# Fitting a nanobody to a lysine-rich surface

How does a protein grip a surface crowded with long, flexible, positively charged side chains? Acids can pair with them, but water competes for every salt bridge. That is the problem posed by this archaeal thermonuclease family protein, whose site mixes lysines and arginines with exposed backbone and a few hydrophobic side chains.

The target sequence, possibly one domain of the protein: MVQRKKSVRRKVQKVIDGDTFTVRNRVGGSQYIRVAGVNAPEKGQRGYASAKKDLSKLKGKTVTLRPKAKSYGRTVADVIYKRKKLRDK

The starting nanobody: QVQLQESGGGSVQAGGSLKLSCAASGRTGHVLMWGWFRQAPGQDREFVATIEENGSTDYADSVKGRFTISRDNAKNTGYLQMNSLKPEDTAVYYCAAIIEDEDDDDSGSMYWGQGTQVTVSS

Folding the sequences together gives this model.
């Protein structure tokens, strides 16, 4: 039987950088969510603080997650808030 | 401010064991996650293992069953026990930690150590 992809809803708990946040209950085997389609600057690179500040607007909000893969101990997922998918702009 | 320092690297014969340690010092908050990564000459940095605050672990397929990640929260230290070492495990091993920011426990930051050499001879 082909296993269907599932979406789940989770509250954004802690923000780590501009493309990574945590949730309380694991998704895809991890509490760490890597936002698919966003390549935020790393700590020490130009734009790090701004990108982290932008993602931090979701702290405490509930988002819909569609897991896609696992990478570097994090679950890579589409992140949807108020029916809009987060992506690079 | 926050510094991570690896120790325990060295040279060992194939089949041997090493235990790496990573100590966090400075103005450290609560450590949310410890991780280990490695980089062999001419290769990209490779994920090895992570351990979350609740004890959940994840491992690269290449090390499962041979390596064990652990943490001692009282000592602010992460560990990597490496058994049944192979020449292909030769690399510089880096620890990483995600640590709560001092002023905002709803925010964290990732830190990296300087690396420690592990050499496994056949």
């Amino acid at each position: 039987m082909v296993q269907r992809k599932k979406s789940v809803r989770r509250k954004v708990q802690k923000v780590i950088d501009g493309d990574t946040f945590t949730v309380r209950n694991r998704v895809g085997g991890s509490q760490y969510i890597r936002v698919a389609g966003v390549n935020a600057p790393e700590k020490g690179q130009r734009g790090y603080a701004s990108a982290k500040k932008d993602l931090s607007k979701l702290k405490g909000k509930t988002v819909t997650l569609r897991p896609k893969a696992k990478s570097y101990g994090r679950t890579v997922a589409d992140v949807i808030y108020k029916r809009k998918k987060l992506r690079d702009k | 401010q926050v510094q991570l320092q690896e120790s325990g690297g060295g040279s060992v014969q194939a089949g041997g064991s090493l235990k790496l340690s990573c100590a966090a010092s400075g103005r450290t908050g609560h450590v949310l996650m410890w991780g280990w990564f490695r980089q062999a000459p001419g290769q990209d940095r490779e994920f090895v293992a992570t351990i979350e605050e609740n004890g959940s672990t994840d491992y690269a397929d290449s090390v499962k069953g041979r390596f064990t990640i652990s943490r001692d929260n009282a000592k602010n230290t992460g560990y990597l026990q490496m058994n049944s070492l192979k020449p292909e495990d030769t690399a510089v091993y880096y620890c990483a930690a995600i640590i709560e920011d001092e002023d905002d426990d709803d925010s964290g930051s990732m830190y990296w150590g300087q690396g420690t050499q592990v050499t496994v001879s056949s």

Structures and effects on binding here are a computer model's best guesses, and none has been measured. Residues are numbered sequentially along each chain, without antibody numbering. Every round mutates the best design so far and is compared with it, and only improvements carry forward.

## 1. What does tyrosine in place of Leu32 do?

It is expected to reduce affinity greatly. The binder's Leu32, in CDR1, packs against the target's Lys14. With tyrosine, no reliable complex is predicted, so we can only infer that the larger ring fits poorly.

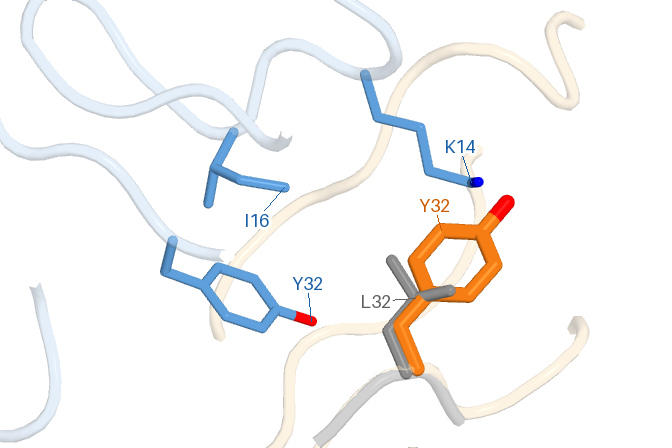
Tyrosine in place of Leu32 near target Lys14, Ile16 and Tyr32, with the old side chain gray, the new one orange and the target's residues blue. Throughout, dashed lines are the polar contacts of just the one model drawn; some don't hold up in repeat predictions, and the text doesn't count them.

## 2. How does histidine in place of Asp58 fare?

This mutation is expected to enhance affinity, and it carries forward. In CDR2, aspartate forms a salt bridge with the target's Lys70. Histidine gives that up to hydrogen-bond with the backbone of target Gly29 and rest against Gly73. Glycines leave backbone accessible, and a compact ring may profit more from that than an acid does from the lysine.

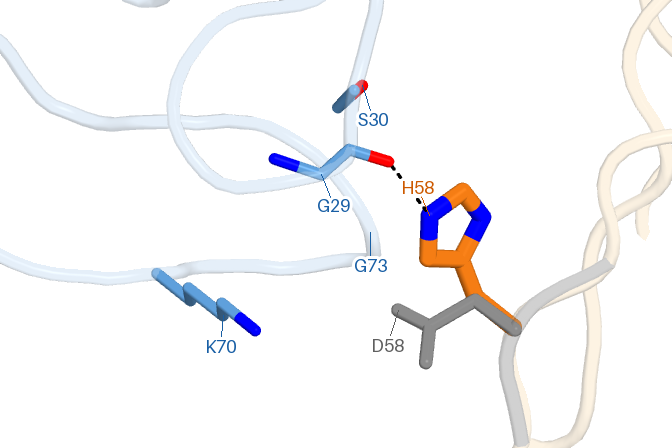
Histidine in place of Asp58, with target Gly29, Ser30, Lys70 and Gly73.

## 3. What about tyrosine in place of Asp106, with arginine in place of Met110?

Together these CDR3 mutations are expected to enhance affinity, and both stay. Tyrosine keeps aspartate's backbone hydrogen bond to target Val15 and its packing on Lys59. Arginine, like methionine, only grazes target Lys43. The contacts do not explain the gain, and neither mutation can claim it alone.

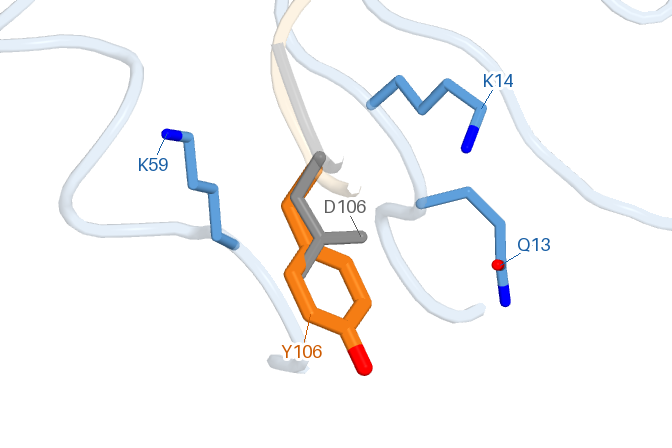
Tyrosine in place of Asp106, with target Gln13, Lys14 and Lys59.

## 4. What follows from arginine in place of Ser56?

Here the mutation is expected to reduce affinity. The binder's Ser56, in CDR2, hydrogen-bonds to target Arg26, whereas arginine presses a like charge against it. The binder's Glu52 also loses contacts with target Ser30 and Gln31, and its Arg110 approaches target Arg74. Repulsion plausibly unsettles the loop.

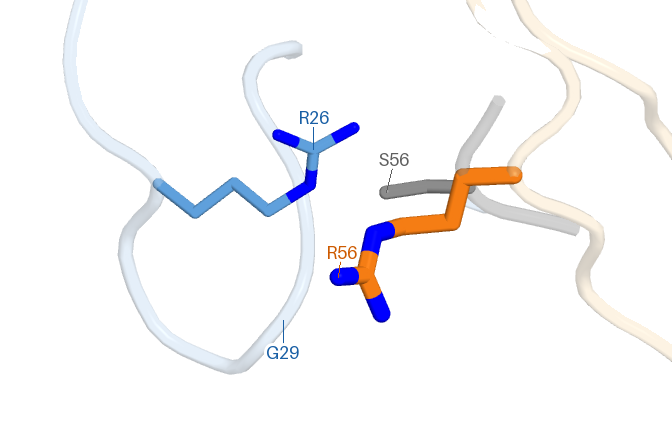
Arginine in place of Ser56, with target Arg26 and Gly29.

## 5. How does glutamine in place of Ser107 compare?

Glutamine is expected to reduce affinity. This CDR3 serine hydrogen-bonds to target Lys52. The longer side chain packs against that lysine and bonds to the target's Ser56 instead, apparently a poor trade for a short, direct link.

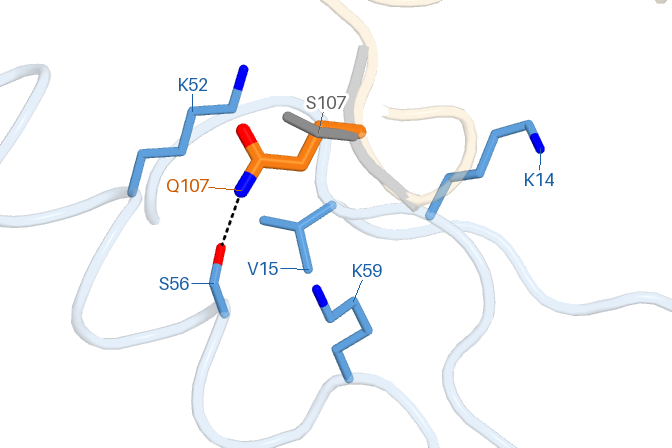
Glutamine in place of Ser107, with target Lys14, Val15, Lys52, Ser56 and Lys59.

## 6. What happens with isoleucine in place of Asp105?

The change is expected to enhance affinity and joins the best design so far. Both residues hydrogen-bond to target Lys14 through their backbone, so this CDR3 contact needs no acid. Meanwhile, the binder's Ser107 switches from target Lys52 to Lys59. Isoleucine gains no contact of its own and may act by adjusting the loop's shape.

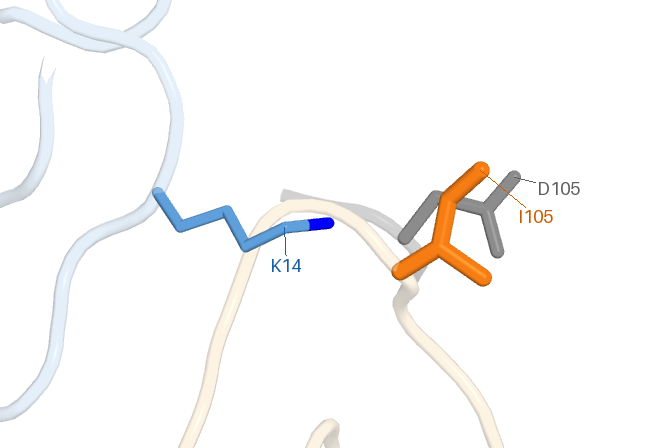
Isoleucine in place of Asp105, with target Lys14.

## 7. Where does threonine in place of Ser109 lead?

It is expected to leave affinity about the same, so serine stays. Serine's hydrogen bond from CDR3 to target Lys52 gives way to threonine packing against Lys43. The two contacts may be of similar value.

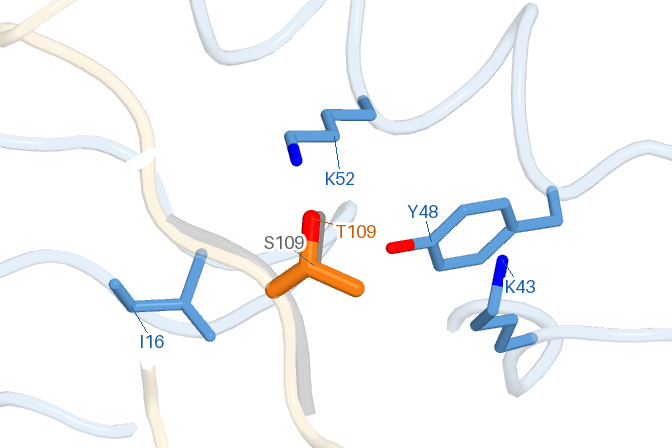
Threonine in place of Ser109, with target Ile16, Lys43, Tyr48 and Lys52.

## 8. What does methionine in place of Glu52 do?

This swap is expected to reduce affinity sharply. The binder's Glu52, in CDR2, hydrogen-bonds to target Ser30 and the backbone of Gln31 while packing on Ser30 and Tyr32. Methionine keeps only the Tyr32 contact, and the binder's Asn54 loses its bond to Gln31 too. The carboxylate seems to organize a polar network that a greasy side chain cannot sustain.

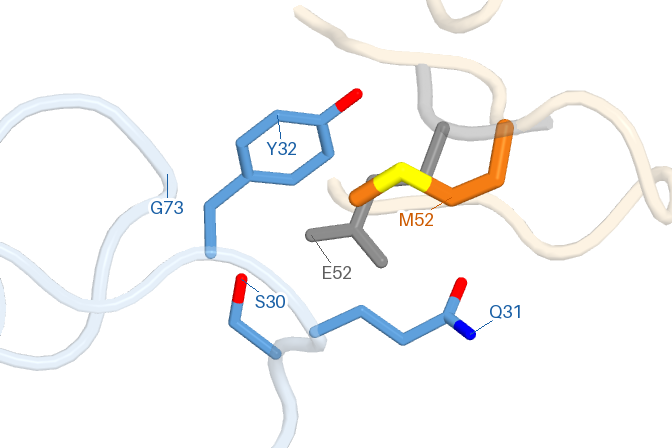
Methionine in place of Glu52, with target Ser30, Gln31, Tyr32 and Gly73.

## 9. How does alanine in place of Gly108 fare?

The added methyl group is expected to reduce affinity. Both residues use their backbone to hydrogen-bond with target Val15 and Lys52, though the binder's Ser107 swings from Lys59 back to Lys52. The contacts explain little, but CDR3 may need glycine's small size or flexibility here.

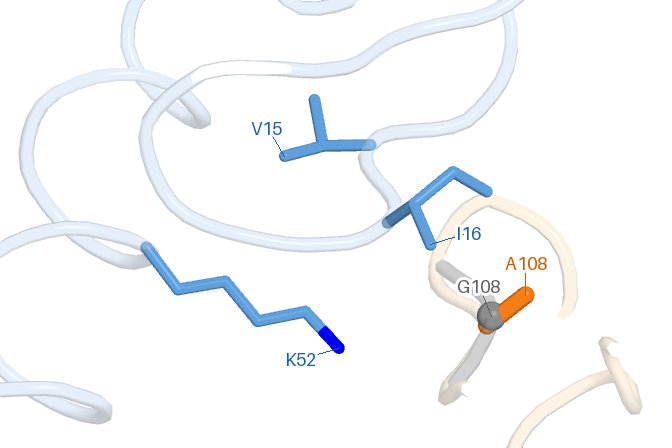
Alanine in place of Gly108, with target Val15, Ile16 and Lys52.

## 10. What about arginine in place of Met33, with aspartate in place of Tyr106?

The pair is expected to reduce affinity. In CDR1, arginine keeps methionine's packing on target Tyr32 and adds hydrogen bonds to Ser30 and the Gly73 backbone. Aspartate adds a backbone bond to target Lys59. However, the binder's Glu52 loses its hold on Ser30 and Gln31. Arginine may displace it, though this round cannot separate the mutations.

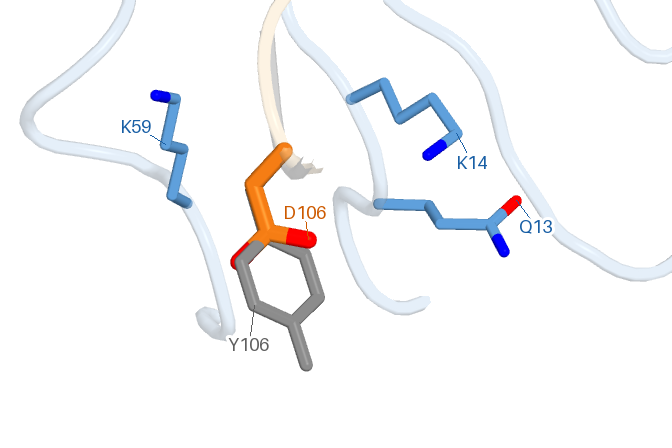
Aspartate in place of Tyr106, with target Gln13, Lys14 and Lys59.

## 11. What follows from lysine in place of Glu52, with phenylalanine in place of Tyr111?

These mutations are expected to reduce affinity greatly, and no dependable binding geometry emerges. The binder's Tyr111, in CDR3, only brushes target Lys43, whereas its Glu52 bonds to Ser30 and Gln31. Given round 8, losing the glutamate is the likelier cause, but phenylalanine is not tested alone.

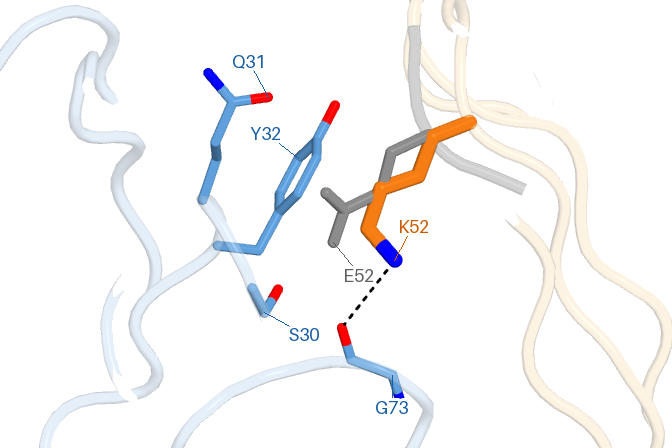
Lysine in place of Glu52, with target Ser30, Gln31, Tyr32 and Gly73.

## 12. How does tyrosine in place of His58 compare?

Tyrosine is expected to reduce affinity. Histidine by now packs on target Ser30 and Gly73. Tyrosine keeps both contacts, adds packing on Gly29, and hydrogen-bonds to the Gly29 and Ser30 backbone. More contacts need not mean a better fit, and the ring may be too long.

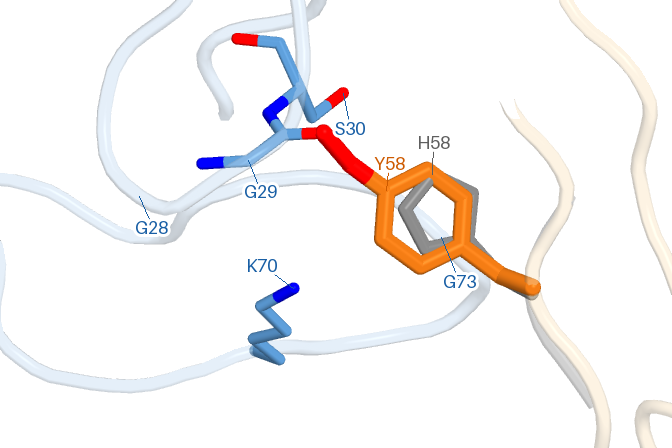
Tyrosine in place of His58, with target Gly28, Gly29, Ser30, Lys70 and Gly73.

## 13. What happens with aspartate in place of His58?

Going back is expected to reduce affinity. The salt bridge to target Lys70 returns, but the packing on Ser30 and Gly73 disappears. As in round 2, a snug ring appears to be worth more than this charge pair.

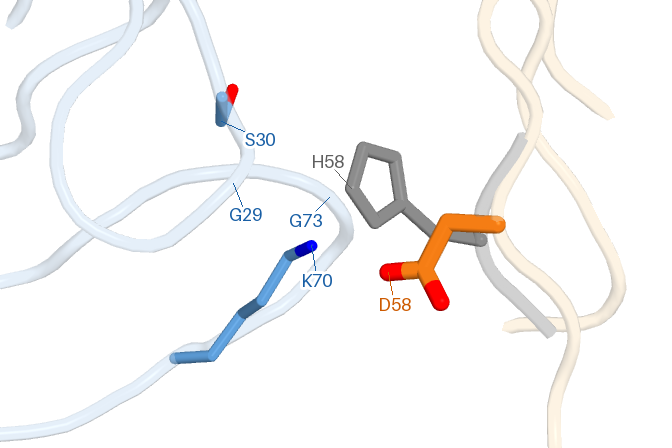
Aspartate in place of His58, with target Gly29, Ser30, Lys70 and Gly73.

## 14. Where does leucine in place of Ile98 lead?

It is expected to reduce affinity steeply. Ile98, in CDR3, packs against target Ile16 and Tyr32, and with leucine the complex cannot be placed with confidence. The two are isomers, so the branching pattern probably matters, either for fitting this patch or for supporting the loop.

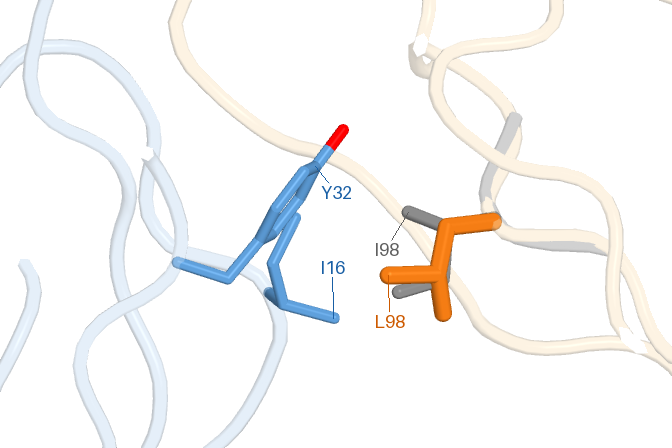
Leucine in place of Ile98, with target Ile16 and Tyr32.

## 15. What does aspartate in place of Tyr106 do alone?

Affinity is expected to stay roughly unchanged, and tyrosine remains. Both residues bond to the target's Val15 backbone and pack on Lys59, to which aspartate adds a backbone bond. This tolerance points to Arg33 as the problem in round 10. It also hints that Arg110 contributes in round 3, though the loop has since changed.

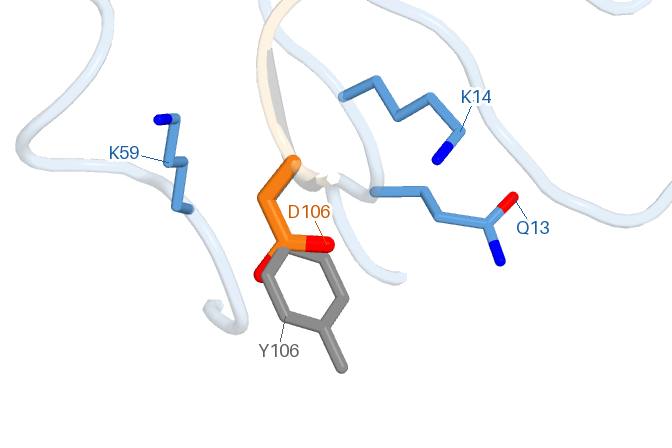
Aspartate in place of Tyr106, with target Gln13, Lys14 and Lys59.

## 16. How does glycine in place of Ile98 fare?

Glycine is expected to reduce affinity greatly, and the modelled complex is unreliable. No side chain remains to cover target Ile16 and Tyr32. Together with round 14, this suggests a need for both hydrophobic bulk and a particular shape.

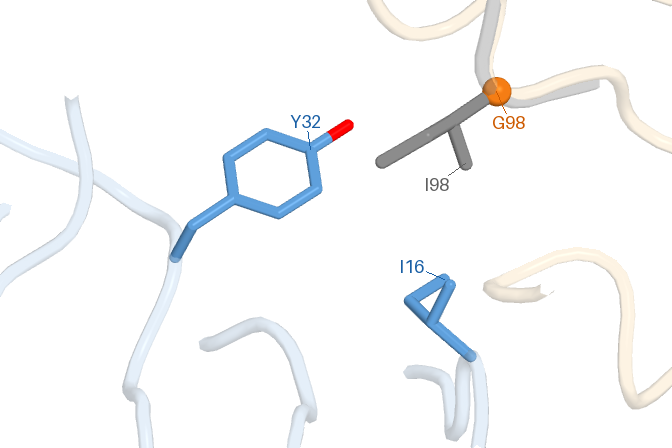
Glycine in place of Ile98, laid onto the earlier design's pose, with target Ile16 and Tyr32.

## 17. What about glutamine in place of Asp104?

This mutation is expected to reduce affinity sharply. Aspartate forms a salt bridge from CDR3 to target Lys59, which neutral glutamine hardly reaches. The binder's Ser107 also leaves Lys59 for Lys52. The acid may hold the lysine in position for both interactions.

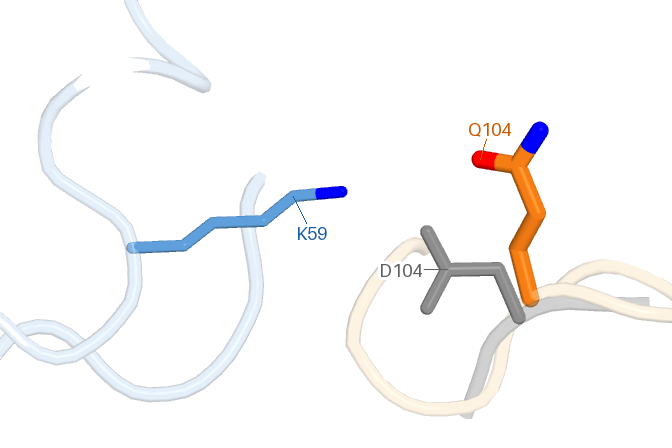
Glutamine in place of Asp104, with target Lys59.

## What this target wants

The best design overall comes from round 6 and carries His58, Ile105, Tyr106 and Arg110. It is expected to enhance affinity greatly over the start, and its interface is predicted with confidence.

Its sequence: QVQLQESGGGSVQAGGSLKLSCAASGRTGHVLMWGWFRQAPGQDREFVATIEENGSTHYADSVKGRFTISRDNAKNTGYLQMNSLKPEDTAVYYCAAIIEDEDDIYSGSRYWGQGTQVTVSS

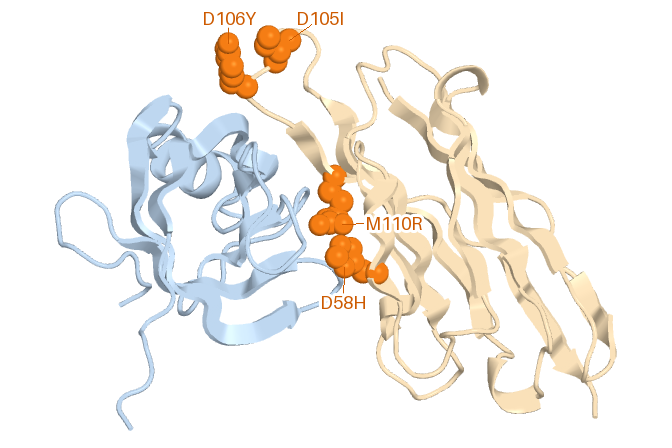
The final complex, with the target pale blue, the binder pale orange and the side chains that differ from the start as orange spheres.

The predictions favor a binder with precisely shaped hydrophobic side chains: Ile98 against target Ile16 and Tyr32, and Leu32 against Lys14. They favor acids in specific places, with the binder's Glu52 bonding to target Ser30 and Gln31, and its Asp104 pairing with Lys59. The binder's Glu100 and Asp101 also form salt bridges, but neither is tested.

Elsewhere, the binder does best with a compact histidine at 58, small serines at 56 and 107, and glycine at 108. Positions 105 and 106 hydrogen-bond through their backbone and need no acid, with isoleucine preferred at 105.

The predictions argue against a positive charge facing target Arg26, disruption of the binder's Glu52 network, and extra bulk at binder positions 32, 58, 107 and 108. Even on this basic surface, they reward an acid only where it is well placed.